A binder for this site must cover greasy side chains scattered among charged ones, many of them on loops, without leaving buried polar groups unpaired. The target is a Lar family restriction alleviation protein from Alcaligenaceae, and the binder is an antibody Fv. All structures and binding outcomes here are computer predictions, not measurements.

Target: MADLKTCPFCGCPAFIIPVARDWWSLRADHHEECIFPEDHRIDVPQTPEQLDLLIRDWNRRATTDNKEQ

Starting binder: VH: EVQLVESGGGLVQPGGSLRLSCAASGFTFSKAVMHWVRQAPGKGLEWVASIITFNGNAYYADSVKGRFTISADTSKNTAYLQMNSLRAEDTAVYYCARYGLRYSYGYTLTLTYWGQGTLVTVSS VL: DIQMTQSPSSLSASVGDRVTITCRASQDILYWLAWYQQKPGKAPKLLIYSADNLESGVPSRFSGSRSGTDFTLTISSLQPEDFATYYCQQNLFFTPEVTFGQGTKVEIK

Here is the predicted structure of the unmutated complex.
């Protein structure tokens, strides 16, 4: 399974689950002070290309990102 | 009623320094992601820097890394841009902006709120 | 990583014309694109979010669409107040970093 980085805004853990047969859903247990609400999710079609893009885009960080991971 | 008010722009010589301020009101500043976006005369929008206000994590465009520092003071609801080693190409209107949330196919981040801009001119 | 190529860089049009502006993403970004309008001396204003969702208070003559990695802003009947510069911005990356297209200036013919 691909390693997901924490939320770039609040540092909370993230995970991807299958939903509704044909979708991947990226979810995170966002901190109460995060810009995203607790029910935040990102749903993409269940294709290899879309999964790879979702993981890469979620994991994109600047060189000065949080090192607490 | 979100308001962002920039200040601190002016004329400065190459190699000089200037500090911009963005006073914020009408929202919970400690939950914000604040941005500086600049626009050189007759040119397009260029992202400069961003900060996550509750933890202070900062992000910079390559063109300003090592010269500019973004910061936030949550007790004053104010973001700052410290600009050092200024160059002629830093001449621009500097906007303060804040991410807002919009929902459709999911939550998305947009630059929903902008200040009026402050002019920085770097010239001999 | 993801580049936004906006076209044309400028165009001339008359009041009442249908205007189409295109933004192409270098990779699939689904619907995660916003459009902004900027008038001289003013800050940009959000028009459209998530490719095709009209921001509250924006006239219905504005619309957005997506075909794969090609995104289109359409003004169905150009009005005098629509002469401005338009920017696309991708927002897929869920990061503080921001990427704008180069802009399209819409001028009076």
């Amino acid at each position: 399974m691909a390693d997901l980085k924490t939320c770039p805004f609040c540092g909370c853990p993230a995970f991807i689950i299958p939903v509704a047969r044909d979708w991947w859903s990226l979810r995170a247990d966002h901190h109460e002070e995060c810009i995203f609400p607790e029910d935040h999710r990102i749903d993409v079609p269940q294709t290899p290309e879309q999964l790879d893009l979702l993981i890469r885009d979620w994991n994109r960080r600047a060189t000065t990102d949080n090192k607490e991971q | 009623e979100v308001q962002l008010v920039e200040s601190g722009g002016g004329l400065v010589q190459p190699g000089g320094s200037l500090r911009l301020s963005c006073a914020a009101s009408g929202f919970t500043f400690s939950k914000a992601v604040m941005h500086w976006v600049r626009q050189a005369p007759g040119k397009g929008l260029e992202w400069v820097a961003s900060i996550i206000t509750f933890n202070g994590n900062a992000y910079y465009a390559d063109s300003v890394k090592g010269r500019f520092t973004i910061s936030a003071d949550t007790s004053k609801n104010t973001a700052y841009l410290q600009m050092n080693s200024l160059r002629a190409e830093d001449t621009a209107v500097y906007y303060c902006a804040r991410y807002g949330l919009r929902y459709s196919y999911g939550y998305t981040l947009t630059l929903t709120y902008w200040g009026q801009g402050t002019l920085v001119t770097v010239s001999s | 990583d993801i580049q936004m190529t906006q076209s044309p860089s400028s165009l001339s049009a008359s009041v009442g014309d249908r205007v189409t502006i295109t933004c192409r993403a270098s990779q699939d970004i689904l619907y995660w694109l916003a459009w902004y309008q900027q008038k001289p001396g003013k800050a940009p204003k959000l028009l459209i979010y998530s490719a095709d969702n009209l921001e509250s208070g924006v006239p219905s003559r504005f619309s957005g669409s997506r075909s794969g990695t090609d995104f289109t802003l359409t003004i169905s009947s150009l009005q005098p107040e629509d002469f401005a510069t338009y920017y696309c911005q991708q927002n897929l990356f869920f990061t503080p970093e921001v990427t704008f297209g180069q802009g399209t200036k819409v001028e009076i013919k």

Binder residues carry H: (heavy chain) or L: (light chain), numbered sequentially along each; target residues have no prefix. Each step modifies the template, the best design so far. The starting binder has no reliably modelled position on the target.

## Step 1

How would L:p.Phe93Ile/L:p.Thr95Arg change the binder's engagement with the target?

Prediction: It leaves engagement about unchanged. With these CDR-L3 substitutions, placement stays too uncertain to assign contacts. The template stands.

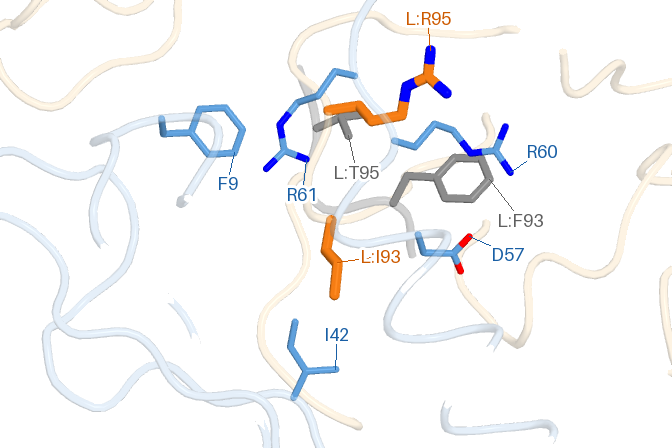
L:p.Phe93Ile/L:p.Thr95Arg near target Phe9, Ile42 and Arg61, with old side chains gray, new ones orange and target residues blue. Each close-up shows one of several predicted models, with close polar atoms joined by dashes; the discussion ignores those that don't recur across predictions.

## Step 2

Does H:p.Val33Trp/H:p.Tyr99Arg make this a weaker binder?

Prediction: Yes, weaker. CDR-H1 gains bulk and CDR-H3 a charge, but neither design docks reliably, so contacts offer no explanation. Both substitutions are dropped.

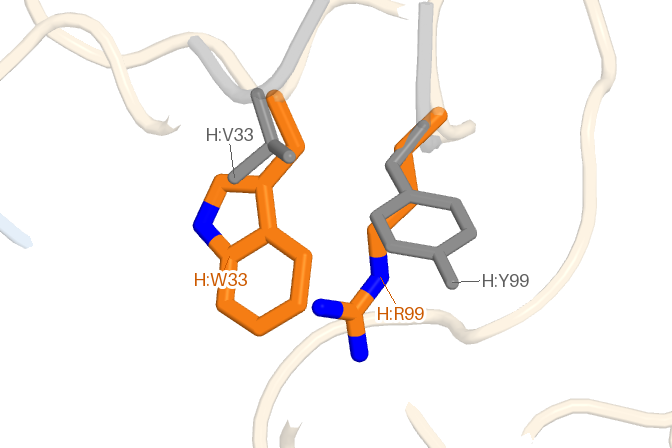
H:p.Val33Trp/H:p.Tyr99Arg, with the old binder overlaid on the new pose and no target residue close enough to draw.

## Step 3

Should H:p.Ile52Phe/H:p.Tyr99Val/H:p.Tyr107Met be considered a gain-of-binding variant?

Prediction: No, it loses binding. Adding a ring to CDR-H2 and removing two from CDR-H3 yields no trustworthy interface to interpret. The template stands.

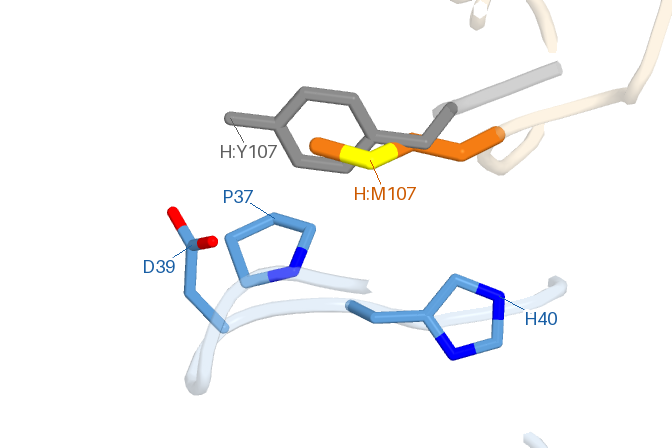
H:p.Tyr107Met near target Pro37, Asp39 and His40.

## Step 4

How would H:p.Ile52Met/L:p.Leu30Ile/L:p.Leu92Lys change engagement?

Prediction: It weakens engagement. These CDR-H2, CDR-L1 and CDR-L3 substitutions leave docking unresolved and the cause unclear. None is kept.

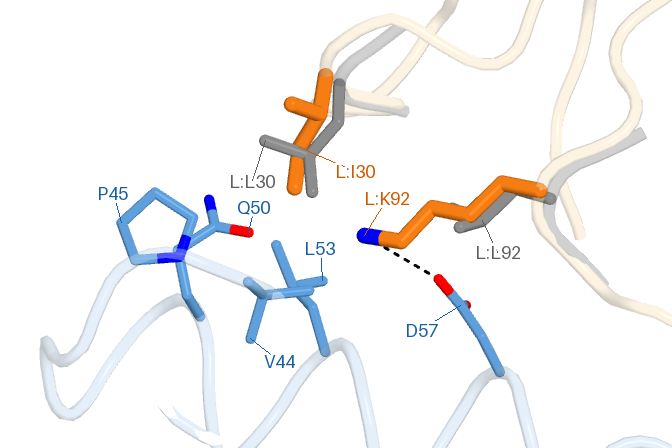
L:p.Leu30Ile/L:p.Leu92Lys near target Val44, Leu53 and Asp57.

## Step 5

Does H:p.Asn57Met/H:p.Gly106Asn make this a weaker binder?

Prediction: No, a stronger one. A credible pose emerges, with H:Asn106 in CDR-H3 against target Ile42; H:Met57 in CDR-H2 makes no lasting contact. Replacing glycine may restrain the loop, though neither substitution is tested alone. Both enter the template.

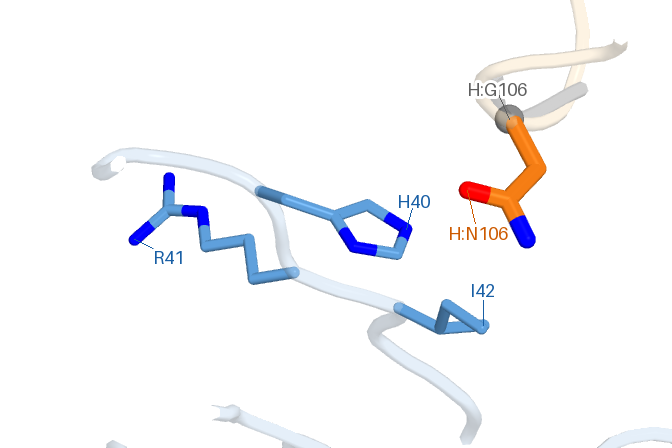
H:p.Gly106Asn near target His40, Arg41 and Ile42, with the old binder overlaid on the new pose.

## Step 6

Should H:p.Arg102His/L:p.Thr95Val be considered a gain-of-binding variant?

Prediction: Yes, it gains binding. In CDR-L3, L:Thr95 meets target Arg61, whereas L:Val95 meets Phe9, plausibly a better hydrophobic match. Neither residue at H:102 in CDR-H3 holds a contact, and L:Glu97 leaves Ala62. Both substitutions carry forward.

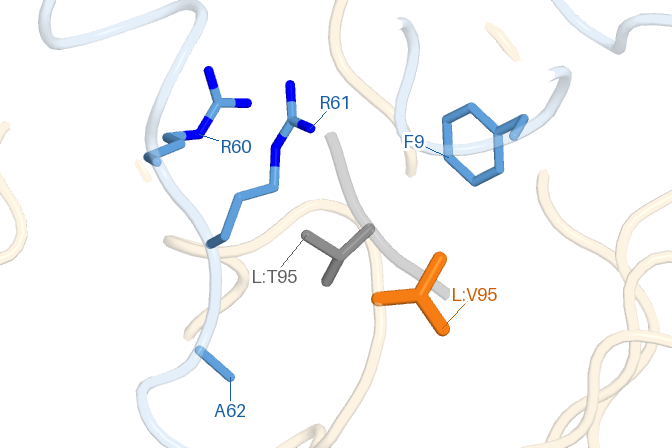
L:p.Thr95Val near target Phe9, Arg61 and Ala62.

## Step 7

How would L:p.Leu30Tyr/L:p.Trp32Ser change engagement?

Prediction: It weakens engagement. In CDR-L1, L:Trp32 lies against target Arg60, and serine gives up that contact. L:Tyr30 only grazes Asp57, much as leucine does, so it probably offers little compensation. The template stands.

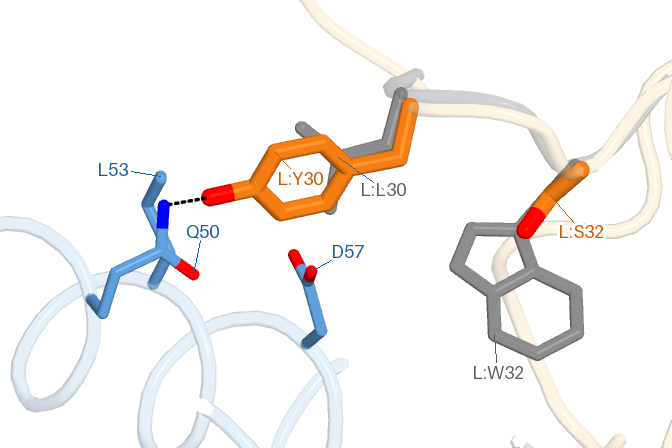
L:p.Leu30Tyr/L:p.Trp32Ser near target Gln50, Leu53 and Asp57, with the old binder overlaid on the new pose.

## Step 8

Does H:p.Ile52Val/H:p.Tyr105Ser/H:p.Tyr107Phe/L:p.Leu92Pro make this a weaker binder?

Prediction: No, a stronger one. In CDR-H3, H:Tyr107 contacts target His40, while H:Phe107 also reaches Pro37, Asp39 and Arg41, perhaps settling closer without the hydroxyl. H:Val52 retains Phe9, and H:105 remains unengaged. L:Pro92 loses leucine's packing and backbone hydrogen bond with Arg60, but H:Lys31 and H:Tyr59 gain hydrogen bonds to the Glu32 and Pro8 backbones, respectively. All four substitutions are kept.

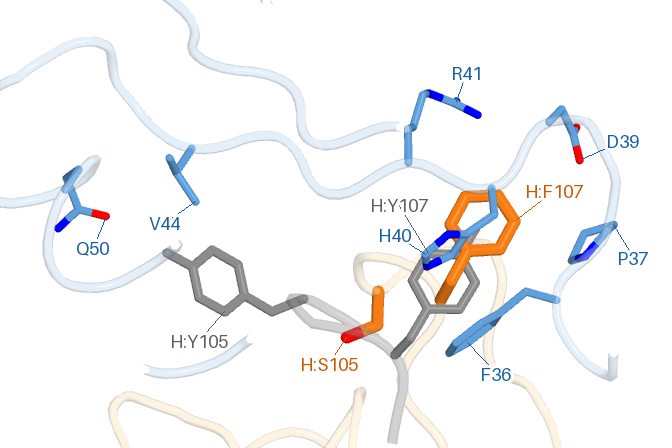
H:p.Tyr107Phe/H:p.Tyr105Ser near target Pro37, Asp39, His40 and Arg41.

## Step 9

Should H:p.Lys31Arg/H:p.Phe54Ser/L:p.Phe93Leu be considered a gain-of-binding variant?

Prediction: No, it loses binding. H:Phe54 in CDR-H2 covers target Cys10, His31, Glu33 and Cys34; serine merely brushes Glu33. CDR-H1 also loses hydrogen bonds from H:31 and H:30, while L:Leu93 retains Ile42. Either loss could matter. The template stands.

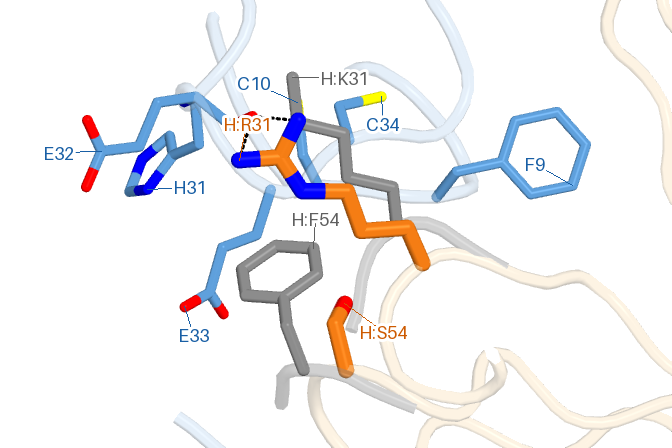
H:p.Lys31Arg/H:p.Phe54Ser near target Cys10, His31, Glu32 and Glu33.

## Step 10

How would H:p.Phe54Leu/H:p.Tyr59Phe/H:p.Tyr103Phe/L:p.Phe94Ala change engagement?

Prediction: It weakens engagement greatly. In CDR-H2, H:Leu54 loses target His31 and Cys34, and H:Phe59, lacking a hydroxyl, loses the Pro8 hydrogen bond. L:Ala94 in CDR-L3 trades Ile42 and Asp57 for Pro8, while H:Phe103 in CDR-H3 retains Pro37. The losses cannot be ranked, and nothing is kept.

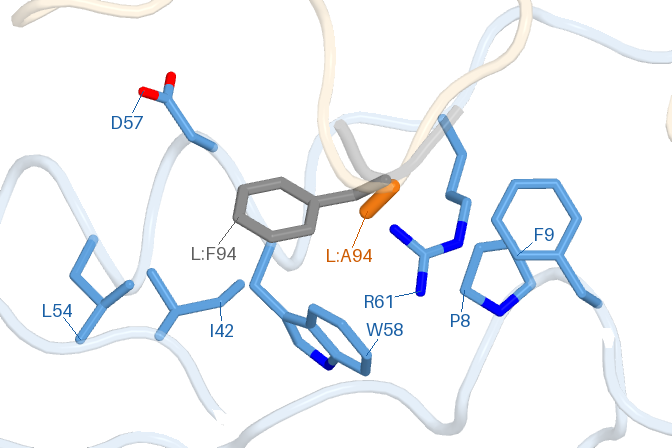
L:p.Phe94Ala near target Pro8, Ile42, Asp57 and Trp58.

## Step 11

Does H:p.Lys31Tyr/L:p.Gln90Trp/L:p.Phe94Asp make this a weaker binder?

Prediction: Yes, far weaker. No dependable pose survives. Aspartate replacing L:Phe94 may repel neighbouring target Asp57, but losing the H:Lys31 hydrogen bond or crowding CDR-L3 with tryptophan could also contribute. The template stands.

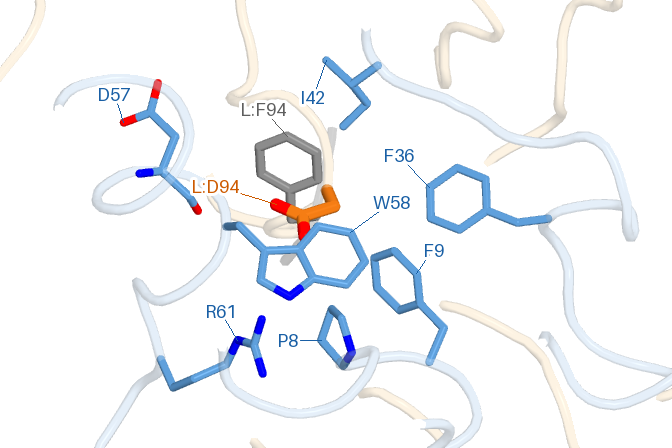
L:p.Phe94Asp near target Ile42, Asp57 and Trp58.

## Step 12

Should L:p.Phe93Ser/L:p.Val98Ala be considered a gain-of-binding variant?

Prediction: No, binding is roughly neutral. In CDR-L3, L:Ser93 leaves target Ile42 and skims Phe9 and Phe36; L:98 stays unengaged. H:Lys31 loses its hydrogen bond, but H:Phe107 gains Phe36, possibly compensating. Neither substitution is kept.

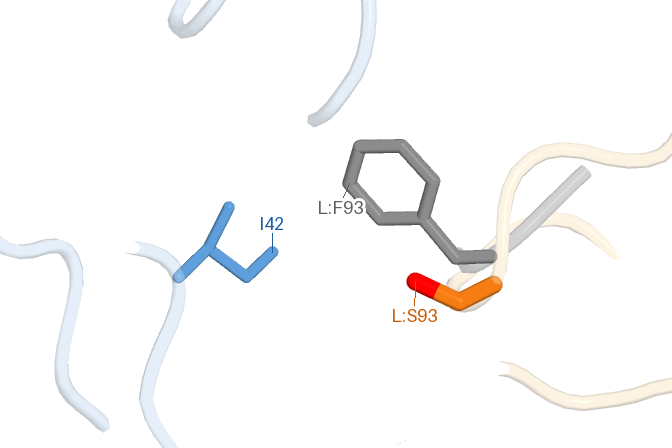
L:p.Phe93Ser near target Ile42.

## Step 13

How would H:p.Val33Leu/H:p.Asn106Gln/L:p.Phe94Pro change engagement?

Prediction: It weakens engagement greatly. The binder shifts: H:Leu33 loses target Phe9, H:Gln106 loses Ile42 and a hydrogen bond to the Asp43 backbone, and L:Pro94 trades Ile42 and Asp57 for Pro8. The longer heavy-chain side chains may fit poorly. The template stands.

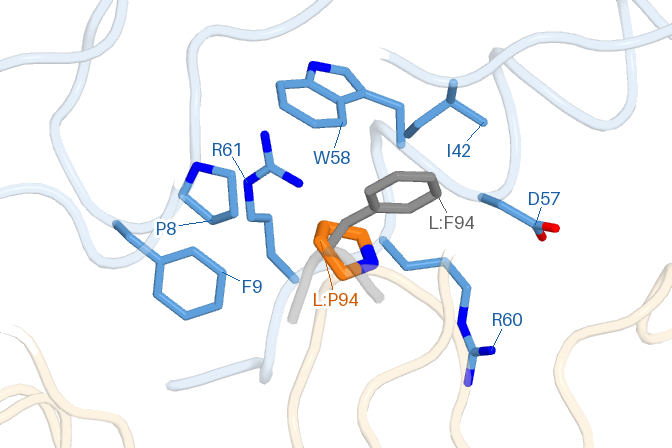
L:p.Phe94Pro near target Pro8, Ile42 and Trp58.

## Step 14

Does L:p.Tyr31Pro/L:p.Phe94Ser/L:p.Val98Ala make this a weaker binder?

Prediction: No, a stronger one. L:Ser94 exchanges target Ile42, Asp57 and Trp58 for Pro8, so the ring is dispensable here. L:31 in CDR-L1 and L:98 hold no contact before or after, yet L:Asp28 gains Leu53, L:Leu30 gains Leu54 and H:Tyr59 adds packing with Pro8, suggesting that the loops resettle. All three substitutions carry forward.

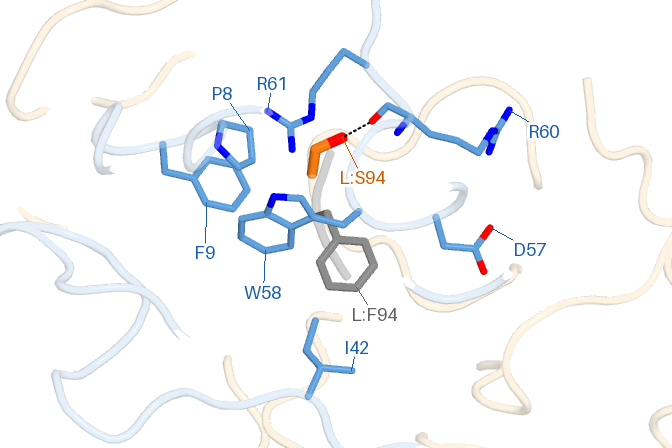
L:p.Phe94Ser near target Pro8, Ile42 and Trp58.

## Step 15

Should H:p.Phe54Ser/H:p.Met57Gln/H:p.Leu101Gly/L:p.Leu30Lys be considered a gain-of-binding variant?

Prediction: No, it loses binding heavily. Docking becomes uncertain. In the template, L:Leu30 nestles against target Val44, Leu53 and Leu54, H:Leu101 in CDR-H3 covers Phe36 and Pro37, and H:Met57 is marginal. Removing both leucines along with H:Phe54 probably strips away too much hydrophobic contact. Nothing is kept.

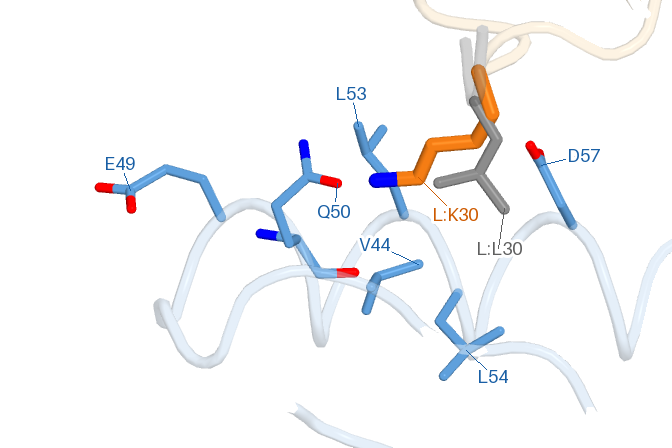
L:p.Leu30Lys near target Val44, Leu53 and Leu54, with the variant overlaid on the earlier pose.

## Step 16

How would H:p.Ser30Val/H:p.Asn55Asp/H:p.Tyr103Asn/L:p.Ser94Gly change engagement?

Prediction: It weakens engagement. H:Asp55 in CDR-H2 loses the hydrogen bond to the target Phe9 backbone, perhaps because it lacks asparagine's donor. L:Gly94 loses Pro8, and H:Asn103 loses a faint Pro37 contact, although H:Val30 in CDR-H1 meets Glu33 more fully. The template stands.

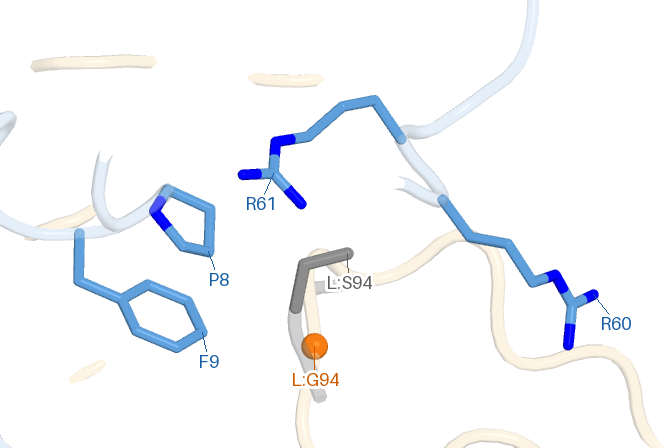
L:p.Ser94Gly near target Pro8 and Phe9.

## Step 17

Does H:p.Phe54Leu/H:p.Tyr59Trp/H:p.Tyr99Leu make this a weaker binder?

Prediction: Yes, far weaker. H:Leu54 loses target His31, H:Leu99 loses Ile35, and H:Trp59 keeps only Ala62, forfeiting the Pro8 hydrogen bond. Framework contacts with Ala62 and Thr63 also disappear. The original rings probably fit better, and they stay.

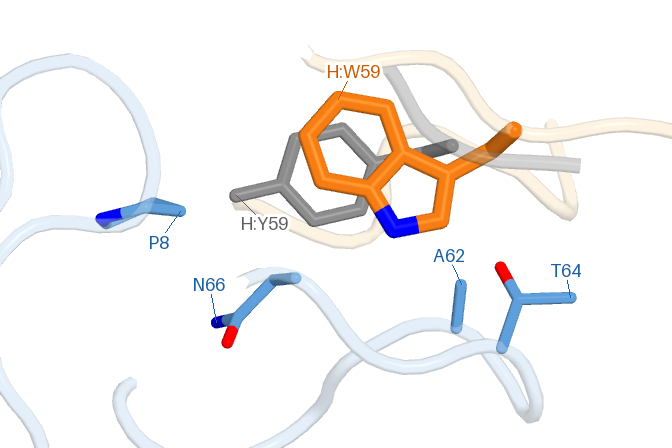
H:p.Tyr59Trp near target Pro8, Ala62 and Thr64.

## The resulting design

The best design comes from step 14 and also carries the substitutions of steps 5, 6 and 8. It is predicted to bind far better than the start, with a confidently modelled interface.

Final binder: VH: EVQLVESGGGLVQPGGSLRLSCAASGFTFSKAVMHWVRQAPGKGLEWVASIVTFNGMAYYADSVKGRFTISADTSKNTAYLQMNSLRAEDTAVYYCARYGLHYSSNFTLTLTYWGQGTLVTVSS VL: DIQMTQSPSSLSASVGDRVTITCRASQDILPWLAWYQQKPGKAPKLLIYSADNLESGVPSRFSGSRSGTDFTLTISSLQPEDFATYYCQQNPFSVPEATFGQGTKVEIK

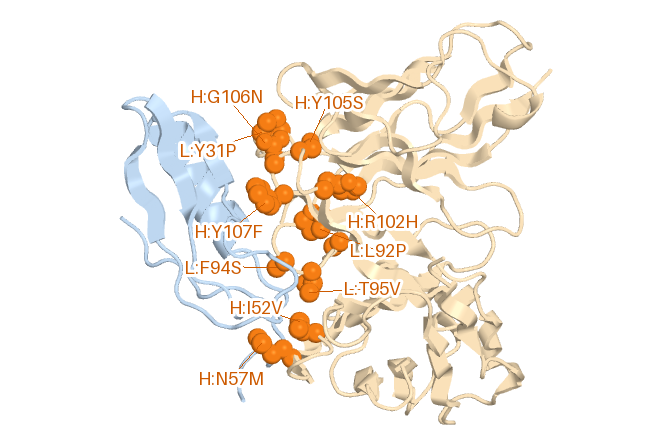
The final complex, with the target pale blue, the binder pale orange and side chains that differ from the start as orange spheres.

## What this target wants

The predictions favor hydrophobic cover for the target's loops: H:Val33, H:Tyr99 and H:Leu109 over Phe9 and Ile35, H:Leu101 over Phe36 and Pro37, and phenylalanines at H:54 against Cys10 and His31 and at H:107 against Pro37 and His40. On the light chain, they favor aliphatic L:Leu30 beside helical Leu53 and Leu54. L:Trp32 and L:Phe93 cover Ile42, though the latter appears replaceable.

The favored polar contacts include hydrogen bonds from the H:Tyr59 hydroxyl and H:Asn55 amide to the Pro8 and Phe9 backbones, and from CDR-L1 to Arg56 and Asp57. Small, neutral serine suits L:94 alongside its companion substitutions, although variants carrying alanine or glycine there fare worse.

The predictions disfavor shrinking H:Phe54, replacing H:Tyr59 or H:Tyr99, enlarging H:Val33, and placing lysine at L:30 or aspartate at L:94. Because every step combines substitutions, each single-position preference remains an inference.